Nanobody design against an actinomycete carrier domain

A glutamate stands out on one helix of this target, a negative charge just one turn from a greasy leucine. The target is a carrier domain-containing protein from Actinomycetes, possibly a single domain of it, and the binder was a 116-residue nanobody.

Target sequence: MTPQQAHRMVTDALRRIAPDIDVNQIHSDEDLRDAGQLDSLDFLSFVELLSTDSGVRIDEDDYPALGSIAAAVDFLCDRSASHDRLTTPPSD

Starting nanobody: QLQLVESGGGLVQAGGSLRLSCTASGSMPFMGWFRQGPGKEREFVAVISLNIGLKYYVDSVKGRFTISRDNAKNTLYLQMNSLKSEDTAVYYCAALENLVSRNFYWGKGTRVTVSS

Modelled complex:
């Protein structure tokens, strides 16, 4: 996917888990959990939405790579450019 | 109302293992384990997303505890290995219908005591 598509996906996910968040006020390299005041359940929901919407498999070892908007955008672009998008359908 | 029933608690020596079970009367998007040690507030231990099986653990239990679910039995498990005295607590099964509202459903708890 393009960086613009990934950015939209990341910011939409943030708005869904924290409706009061103003994503325009978060610097792209800022720690997401601190900037959005996200707890463990919020973060897990964020990761689930990204995995579901992108079709990219995400595991616990990947969580550090999802620590900021910029990092999450890069992660989605890198993983969707590989085979993961085509070989790992959503759970069904 | 959703009902959660925990089992599997007991007395175990440090370094030992226990497996907790939680049987639920229905399904929820998220289920997990919390614990309350003596004189402490209830704290998060582990959670699993039931849609895609994503897991998240508190740092102090990573690599030692494993959360899992048997969808056919509506049963949540917590496998606890390499137990430490710090793990002594009442362990509560929890289910969360909606993360925004934070309406938790709680079990009655099961006591785990780790002796040194």
């Amino acid at each position: 996917m393009t960086p613009q598509q990934a950015h939209r996906m990341v910011t939409d996910a943030l708005r869904r888990i924290a409706p009061d968040i103003d994503v325009n006020q978060i610097h792209s390299d800022e720690d997401l959990r601190d900037a959005g005041q996200l707890d463990s359940l919020d973060f897990l929901s964020f990761v689930e939405l990204l995995s579901t919407d992108s079709g990219v498999r995400i595991d616990e070892d990947d969580y550090p790579a999802l620590g900021s908007i910029a990092a999450a955008v890069d992660f989605l672009c890198d993983r969707s450019a590989s085979h993961d998008r085509l070989t790992t359908p959503p759970s069904d | 109302q959703l009902q959660l029933v925990e089992s599997g608690g007991g007395l175990v020596q440090a370094g030992g293992s226990l497996r907790l079970s939680c049987t639920a009367s229905g399904s929820m998007p998220f289920m997990g384990w919390f614990r309350q040690g003596p004189g402490k507030e209830r704290e998060f231990v582990a959670v699993i997303s039931l849609n895609i099986g994503l897991k998240y653990y508190v740092d102090s239990v990573k690599g030692r505890f494993t959360i899992s679910r048997d969808n056919a039995k509506n049963t949540l498990y917590l496998q606890m290995n390499s137990l430490k005295s710090e793990d002594t607590a009442v362990y509560y099964c929890a289910a969360l219908e909606n993360l925004v509202s934070r309406n938790f459903y709680w079990g009655k708890g099961t006591r785990v005591t780790v002796s040194s």

All structures and binding effects here were computed rather than measured, and they could be mistaken. Numbering runs sequentially along each chain, not by an antibody scheme, and residues are the binder's unless marked as the target's. Each step mutated the working design, meaning the best nanobody so far.

Step 1. Asn51 went to His and Arg102 to Asn in the starting design, which had no reliable placement on the target. The predicted effect on binding, judged against that design, was a reduction. The mutant could not be placed reliably either, so no contacts explained the loss. Both mutations were dropped.

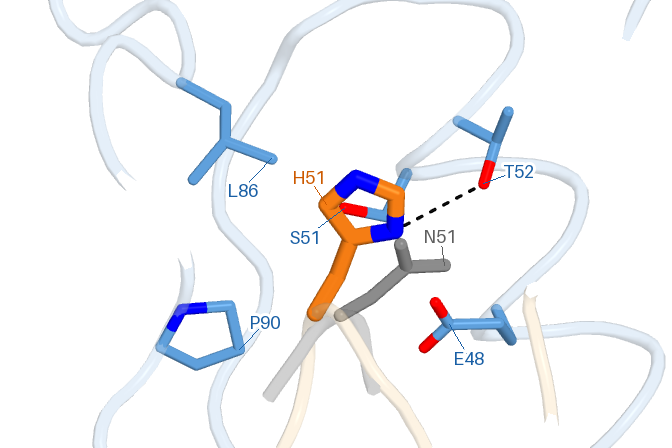
Asn51 to His near target Glu48, Ser51 and Thr52, with the old binder laid onto the new pose, the old side chain gray, the new one orange and target residues blue. Dashes in these pictures mark polar contacts in a single prediction; the text follows the consensus of the predictions, so the two can differ.

Step 2. Lys55, with no defined contacts, went to Arg. Grafting this onto the working design left its modelled grip about unchanged. Arg55 formed a salt bridge with target Glu60 and a backbone hydrogen bond to target Tyr63. The charge pair was apparently not enough in this background, and Lys55 stayed.

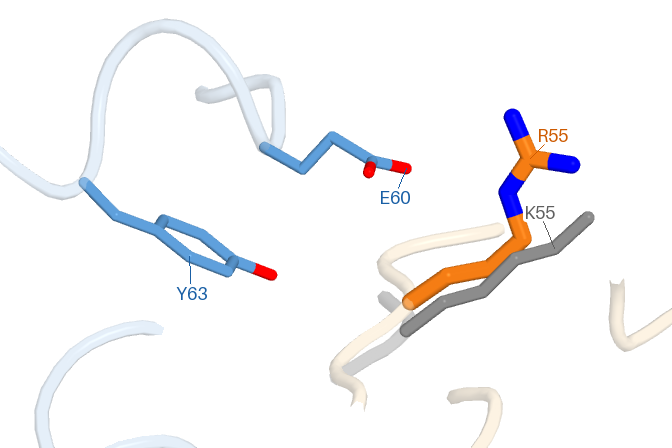
Lys55 to Arg beside target Glu60 and Tyr63.

Step 3. Ile52 went to Leu and Leu54 to Tyr, neither having known partners. The result was predicted to be on par with the working design. Its placement remained uncertain, leaving no contacts to interpret, and neither mutation was kept.

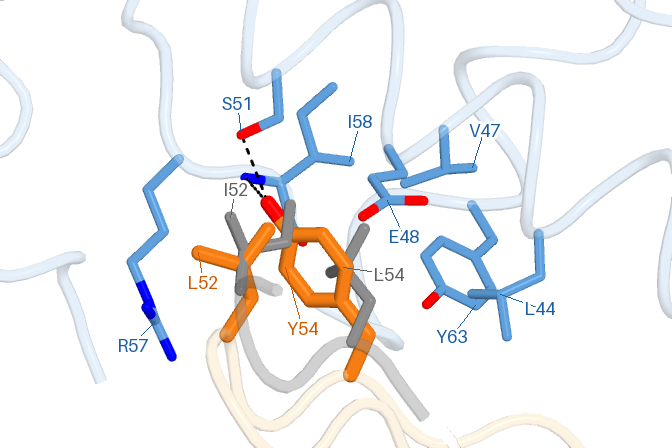
Ile52 to Leu and Leu54 to Tyr near target Leu44, Val47, Glu48 and Ser51.

Step 4. Tyr56, also without settled partners, went to Asn. Introducing this gave tighter computed binding. Asn56 hydrogen-bonded to the backbone of target Ser40, and the nanobody now had a definite placement. A compact amide probably suited this spot better than a bulky ring, and Asn56 was kept.

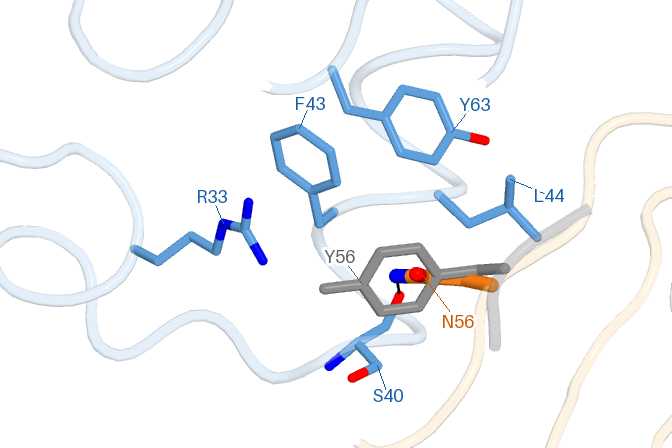
Tyr56 to Asn with target Arg33, Ser40, Phe43 and Tyr63.

Step 5. Ser49 went to Ala and Asn56 back to Tyr. Ser49 had touched target Leu44 and hydrogen-bonded to target Glu48, while Asn56 had bonded to the backbone of target Ser40. The predicted effect was a reduction in binding, and the placement became uncertain again. Losing either hydrogen bond could have been responsible, and both mutations were discarded.

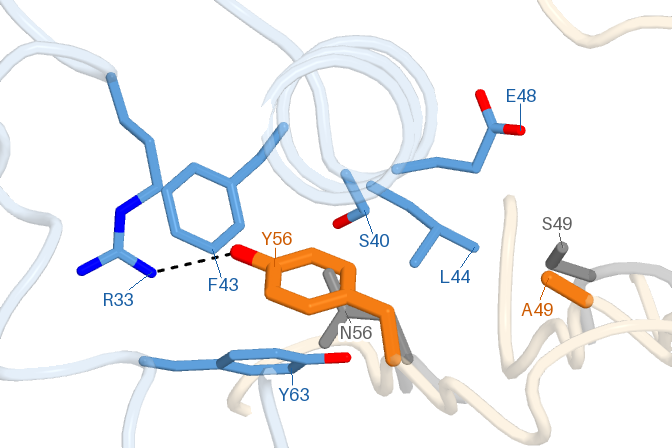
Ser49 to Ala and Asn56 to Tyr near target Ser40, Leu44 and Glu48.

Step 6. Ser49, the partner of target Leu44 and Glu48, went to Asn, and Phe104, which rested against target Leu41, went to Tyr. Grafting the pair onto the working design greatly loosened its modelled grip. No dependable pose emerged. Crowding at position 49 or a hydroxyl beside the target leucine might have contributed, but the two could not be separated. Neither was kept.

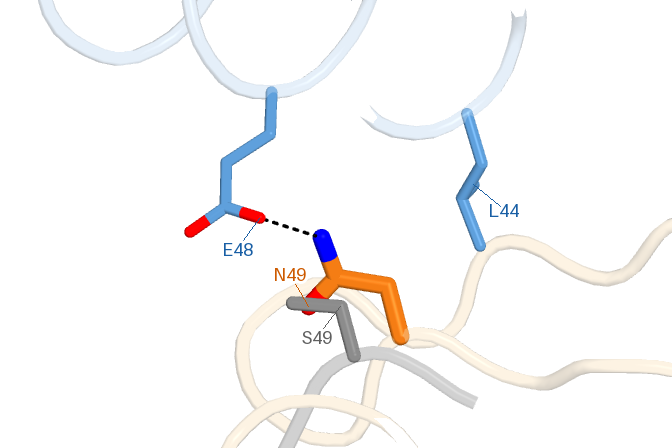
Ser49 to Asn beside target Leu44 and Glu48.

Step 7. Lys55 went to Arg and Val100 to Ile. Lys55 had lain against target Glu60, with backbone hydrogen bonds to it and to target Tyr63, while Val100 had only grazed target Arg16 and Pro19. The prediction was a likely better binder. Arg55 kept the lysine's contacts and added a salt bridge to target Glu60, and Ile100 reached target Ile17, although Phe104 slipped off target Leu41. Charge pairing, extra hydrophobic contact or both may have helped. Both mutations were carried forward.

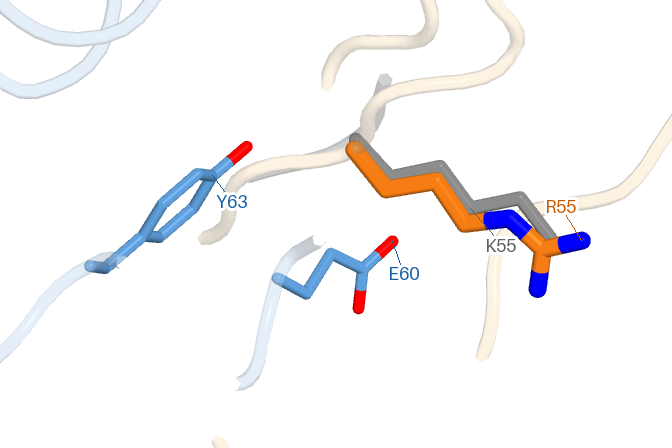
Lys55 to Arg with target Glu60 and Tyr63.

Step 8. Ser49, hydrogen-bonded to target Glu48, went to Gln, and Arg55, paired with target Glu60, went to Lys. Introducing these gave looser computed binding. Gln49 still bonded to target Glu48 and lay against it, but Lys55 lost the salt bridge and backbone bond to target Glu60. Ile52 left target Glu48, and Leu54 moved there from target Asp59. The lost charge pair or this rearrangement may have been the cost, and the working design stood.

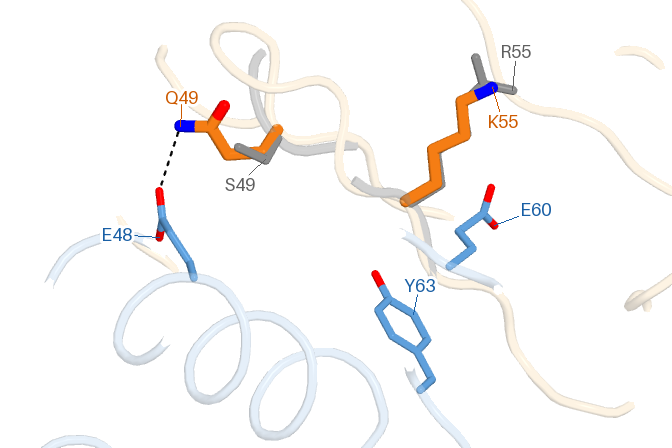
Ser49 to Gln and Arg55 to Lys near target Glu48, Glu60 and Tyr63.

Step 9. Phe30 went to Val and Arg102 to Gln. Phe30 had leaned on target Glu48, and Arg102 had formed salt bridges with target Asp39 and Asp42 while touching target Leu41. The predicted effect on binding was a reduction, with no trustworthy placement. A neutral glutamine cannot form those bridges, which offered one explanation, though the smaller residue at position 30 may also have mattered. Both were dropped.

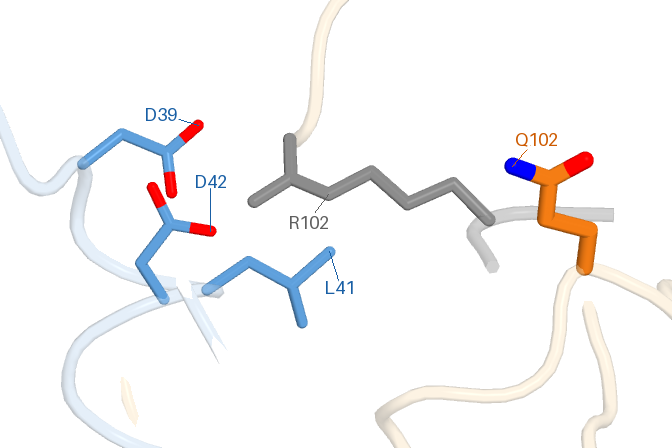
Arg102 to Gln beside target Asp39, Leu41 and Asp42.

Step 10. Ile100, in contact with target Ile17, went to Phe. Grafting this onto the working design loosened its modelled grip. Phe100 touched both target Arg16 and Ile17, so the contacts alone did not explain the loss. A rigid ring perhaps fitted less comfortably than a branched aliphatic chain, and Ile100 stayed.

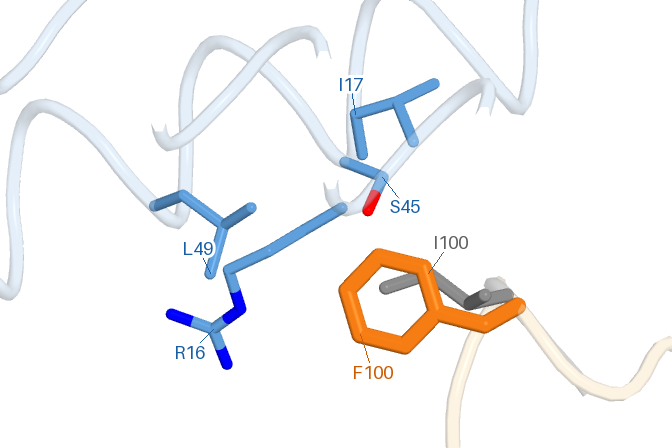
Ile100 to Phe among target Arg16, Ile17, Ser45 and Leu49.

Step 11. Val47, nestled against target Leu41 and Leu44, went to Thr. The prediction was a far poorer binder, which could not be placed reliably. Threonine has nearly the shape of valine but trades a methyl for a hydroxyl. Burying that polar group against two leucines, which offer it no side-chain hydrogen bond, was the probable penalty. Val47 stayed.

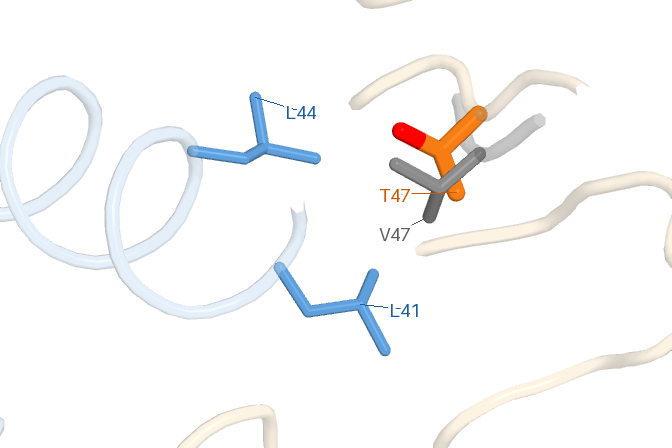
Val47 to Thr beside target Leu41 and Leu44.

Step 12. Arg55 went to Lys and Asn56 to Tyr. The arginine had held target Glu60 and Tyr63, and the asparagine the backbone of target Ser40. Introducing the pair gave looser computed binding. Lys55 retained only the backbone bond to target Tyr63. Tyr56 hydrogen-bonded to target Arg33 and touched target Ser40, Phe43 and Tyr63, and Phe104 regained target Leu41. These additions apparently did not repay the lost salt bridge and backbone bonds, and both mutations were rejected.

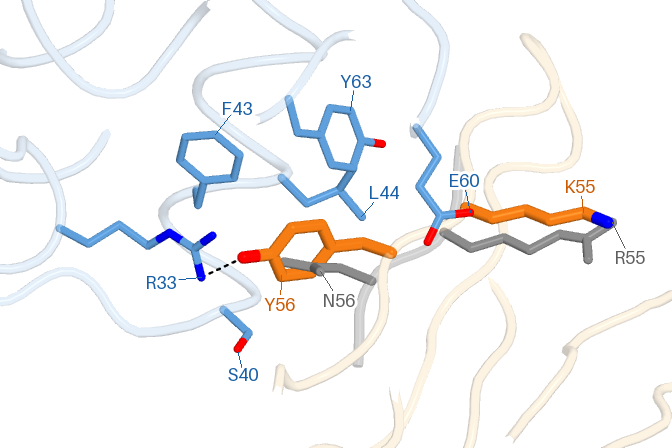
Arg55 to Lys and Asn56 to Tyr with target Arg33, Ser40, Phe43, Glu60 and Tyr63.

Step 13. Phe30, resting on target Glu48, went to His. The predicted effect on binding, judged against the working design, was an improvement. His30 preserved the contact and added a hydrogen bond to the same glutamate. A ring able to donate a hydrogen bond probably suited the carboxylate better than a nonpolar one, and His30 was kept.

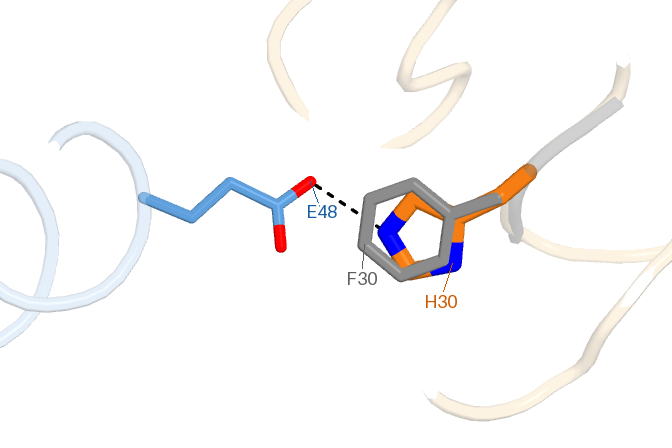
Phe30 to His beside target Glu48.

Step 14. Arg55, salt-bridged to target Glu60, went to Lys, and Ile100, against target Ile17, went to Tyr. Grafting these in loosened the modelled grip. Lys55 kept its backbone bonds but not the bridge. Tyr100 hydrogen-bonded to target Arg16 and touched target Arg16, Ile17 and Leu49, while Asn51 gained a hydrogen bond to target Glu48. The missing charge pair, another ring at position 100 or both may have outweighed these gains. Neither mutation was retained.

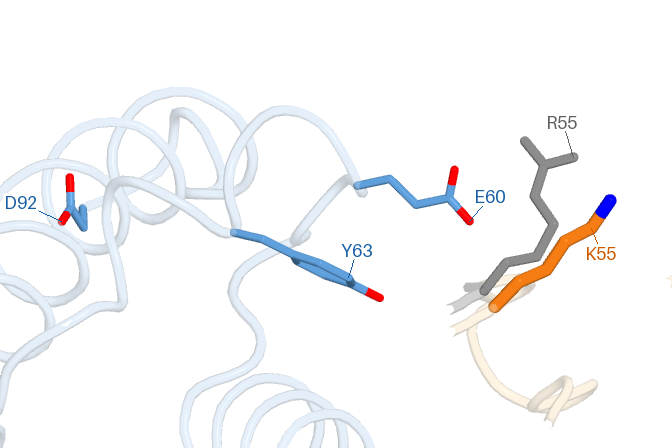
Arg55 to Lys near target Glu60 and Tyr63.

Step 15. Leu54, which lay against target Ile58 and Asp59, went to Trp. The result was predicted to be a much poorer binder. Trp54 spread over target Leu44, Val47, Glu48 and Ser51 and hydrogen-bonded to the backbone of target Ile58. Meanwhile target Glu48 lost its packing with His30 and Ile52 and its hydrogen bond with Ser49. The large indole seemed to win its contacts at its neighbours' expense, and Leu54 stayed.

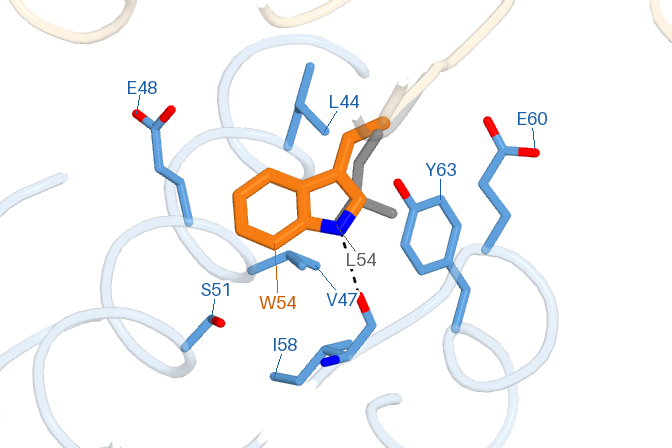
Leu54 to Trp with target Leu44, Val47, Glu48, Ser51 and Ile58.

Step 16. Met28, which had no lasting contact with the target, went to Leu, and Ile52, touching target Glu48, went to Phe. Introducing these gave much tighter computed binding. Phe52 covered target Glu48 and Ser51, and both Ser49 and Leu54 gained contact with target Leu44. Leu28 found no steady partner. Better seating along the helix was a plausible reason, though neither mutation was tested alone. Both were kept.

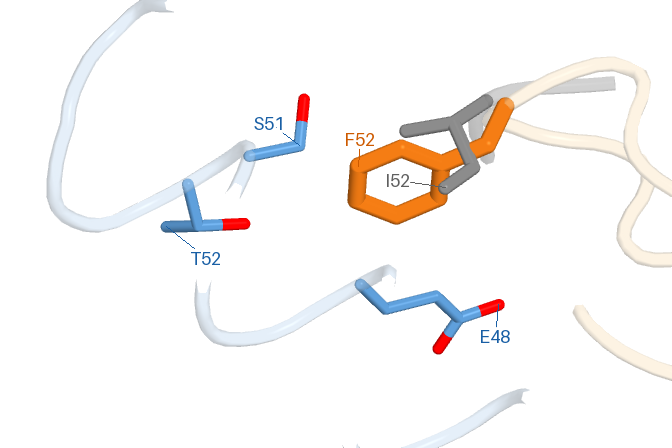
Ile52 to Phe beside target Glu48, Ser51 and Thr52.

Step 17. His30, hydrogen-bonded to target Glu48, went back to Phe, and Phe104, which only brushed target Leu41, went to Val. The predicted effect was a large reduction in binding, and the pose was no longer dependable. Losing the histidine's bond probably contributed, in line with step 13, but shrinking residue 104 may also have disturbed the binder's own loop. Both were dropped.

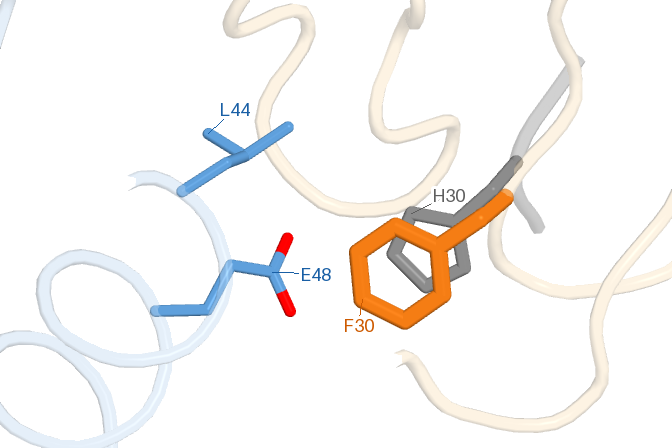
His30 to Phe near target Leu44 and Glu48.

The best design overall came from step 16. It carried Met28 to Leu, Phe30 to His, Ile52 to Phe, Lys55 to Arg, Tyr56 to Asn and Val100 to Ile. It was predicted to bind far better than the start, with a confidently modelled interface.

Final nanobody: QLQLVESGGGLVQAGGSLRLSCTASGSLPHMGWFRQGPGKEREFVAVISLNFGLRNYVDSVKGRFTISRDNAKNTLYLQMNSLKSEDTAVYYCAALENLISRNFYWGKGTRVTVSS

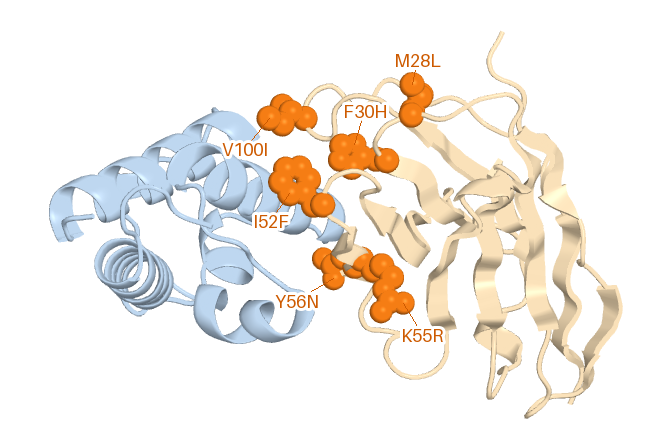
The whole final complex, with the target pale blue, the binder pale orange and the side chains that differ from the start as orange spheres.

Against this target, the predictions favored a hydrophobic centre ringed by polar partners. Binder Phe44, Val47, Leu54 and Leu99 together covered target Leu41 and Leu44, and aliphatic Ile100 met target Arg16 and Ile17. Target Glu48 was best served by hydrogen-bond donors, His30 and a small Ser49, with the ring of Phe52 alongside. Arginines suited the acidic edges, Arg55 at target Glu60 and Arg102 at target Asp39 and Asp42, although the support for both came from paired mutations. A compact Asn56 and the backbone of Tyr57 anchored target Ser40.

The predictions disfavored a hydroxyl at position 47, tryptophan at 54, and aromatic rings at 56 and 100. Larger side chains often touched more of the target yet gave weaker modelled binding, so the favored designs were those that added contact while preserving the hydrogen bonds and salt bridges already in place.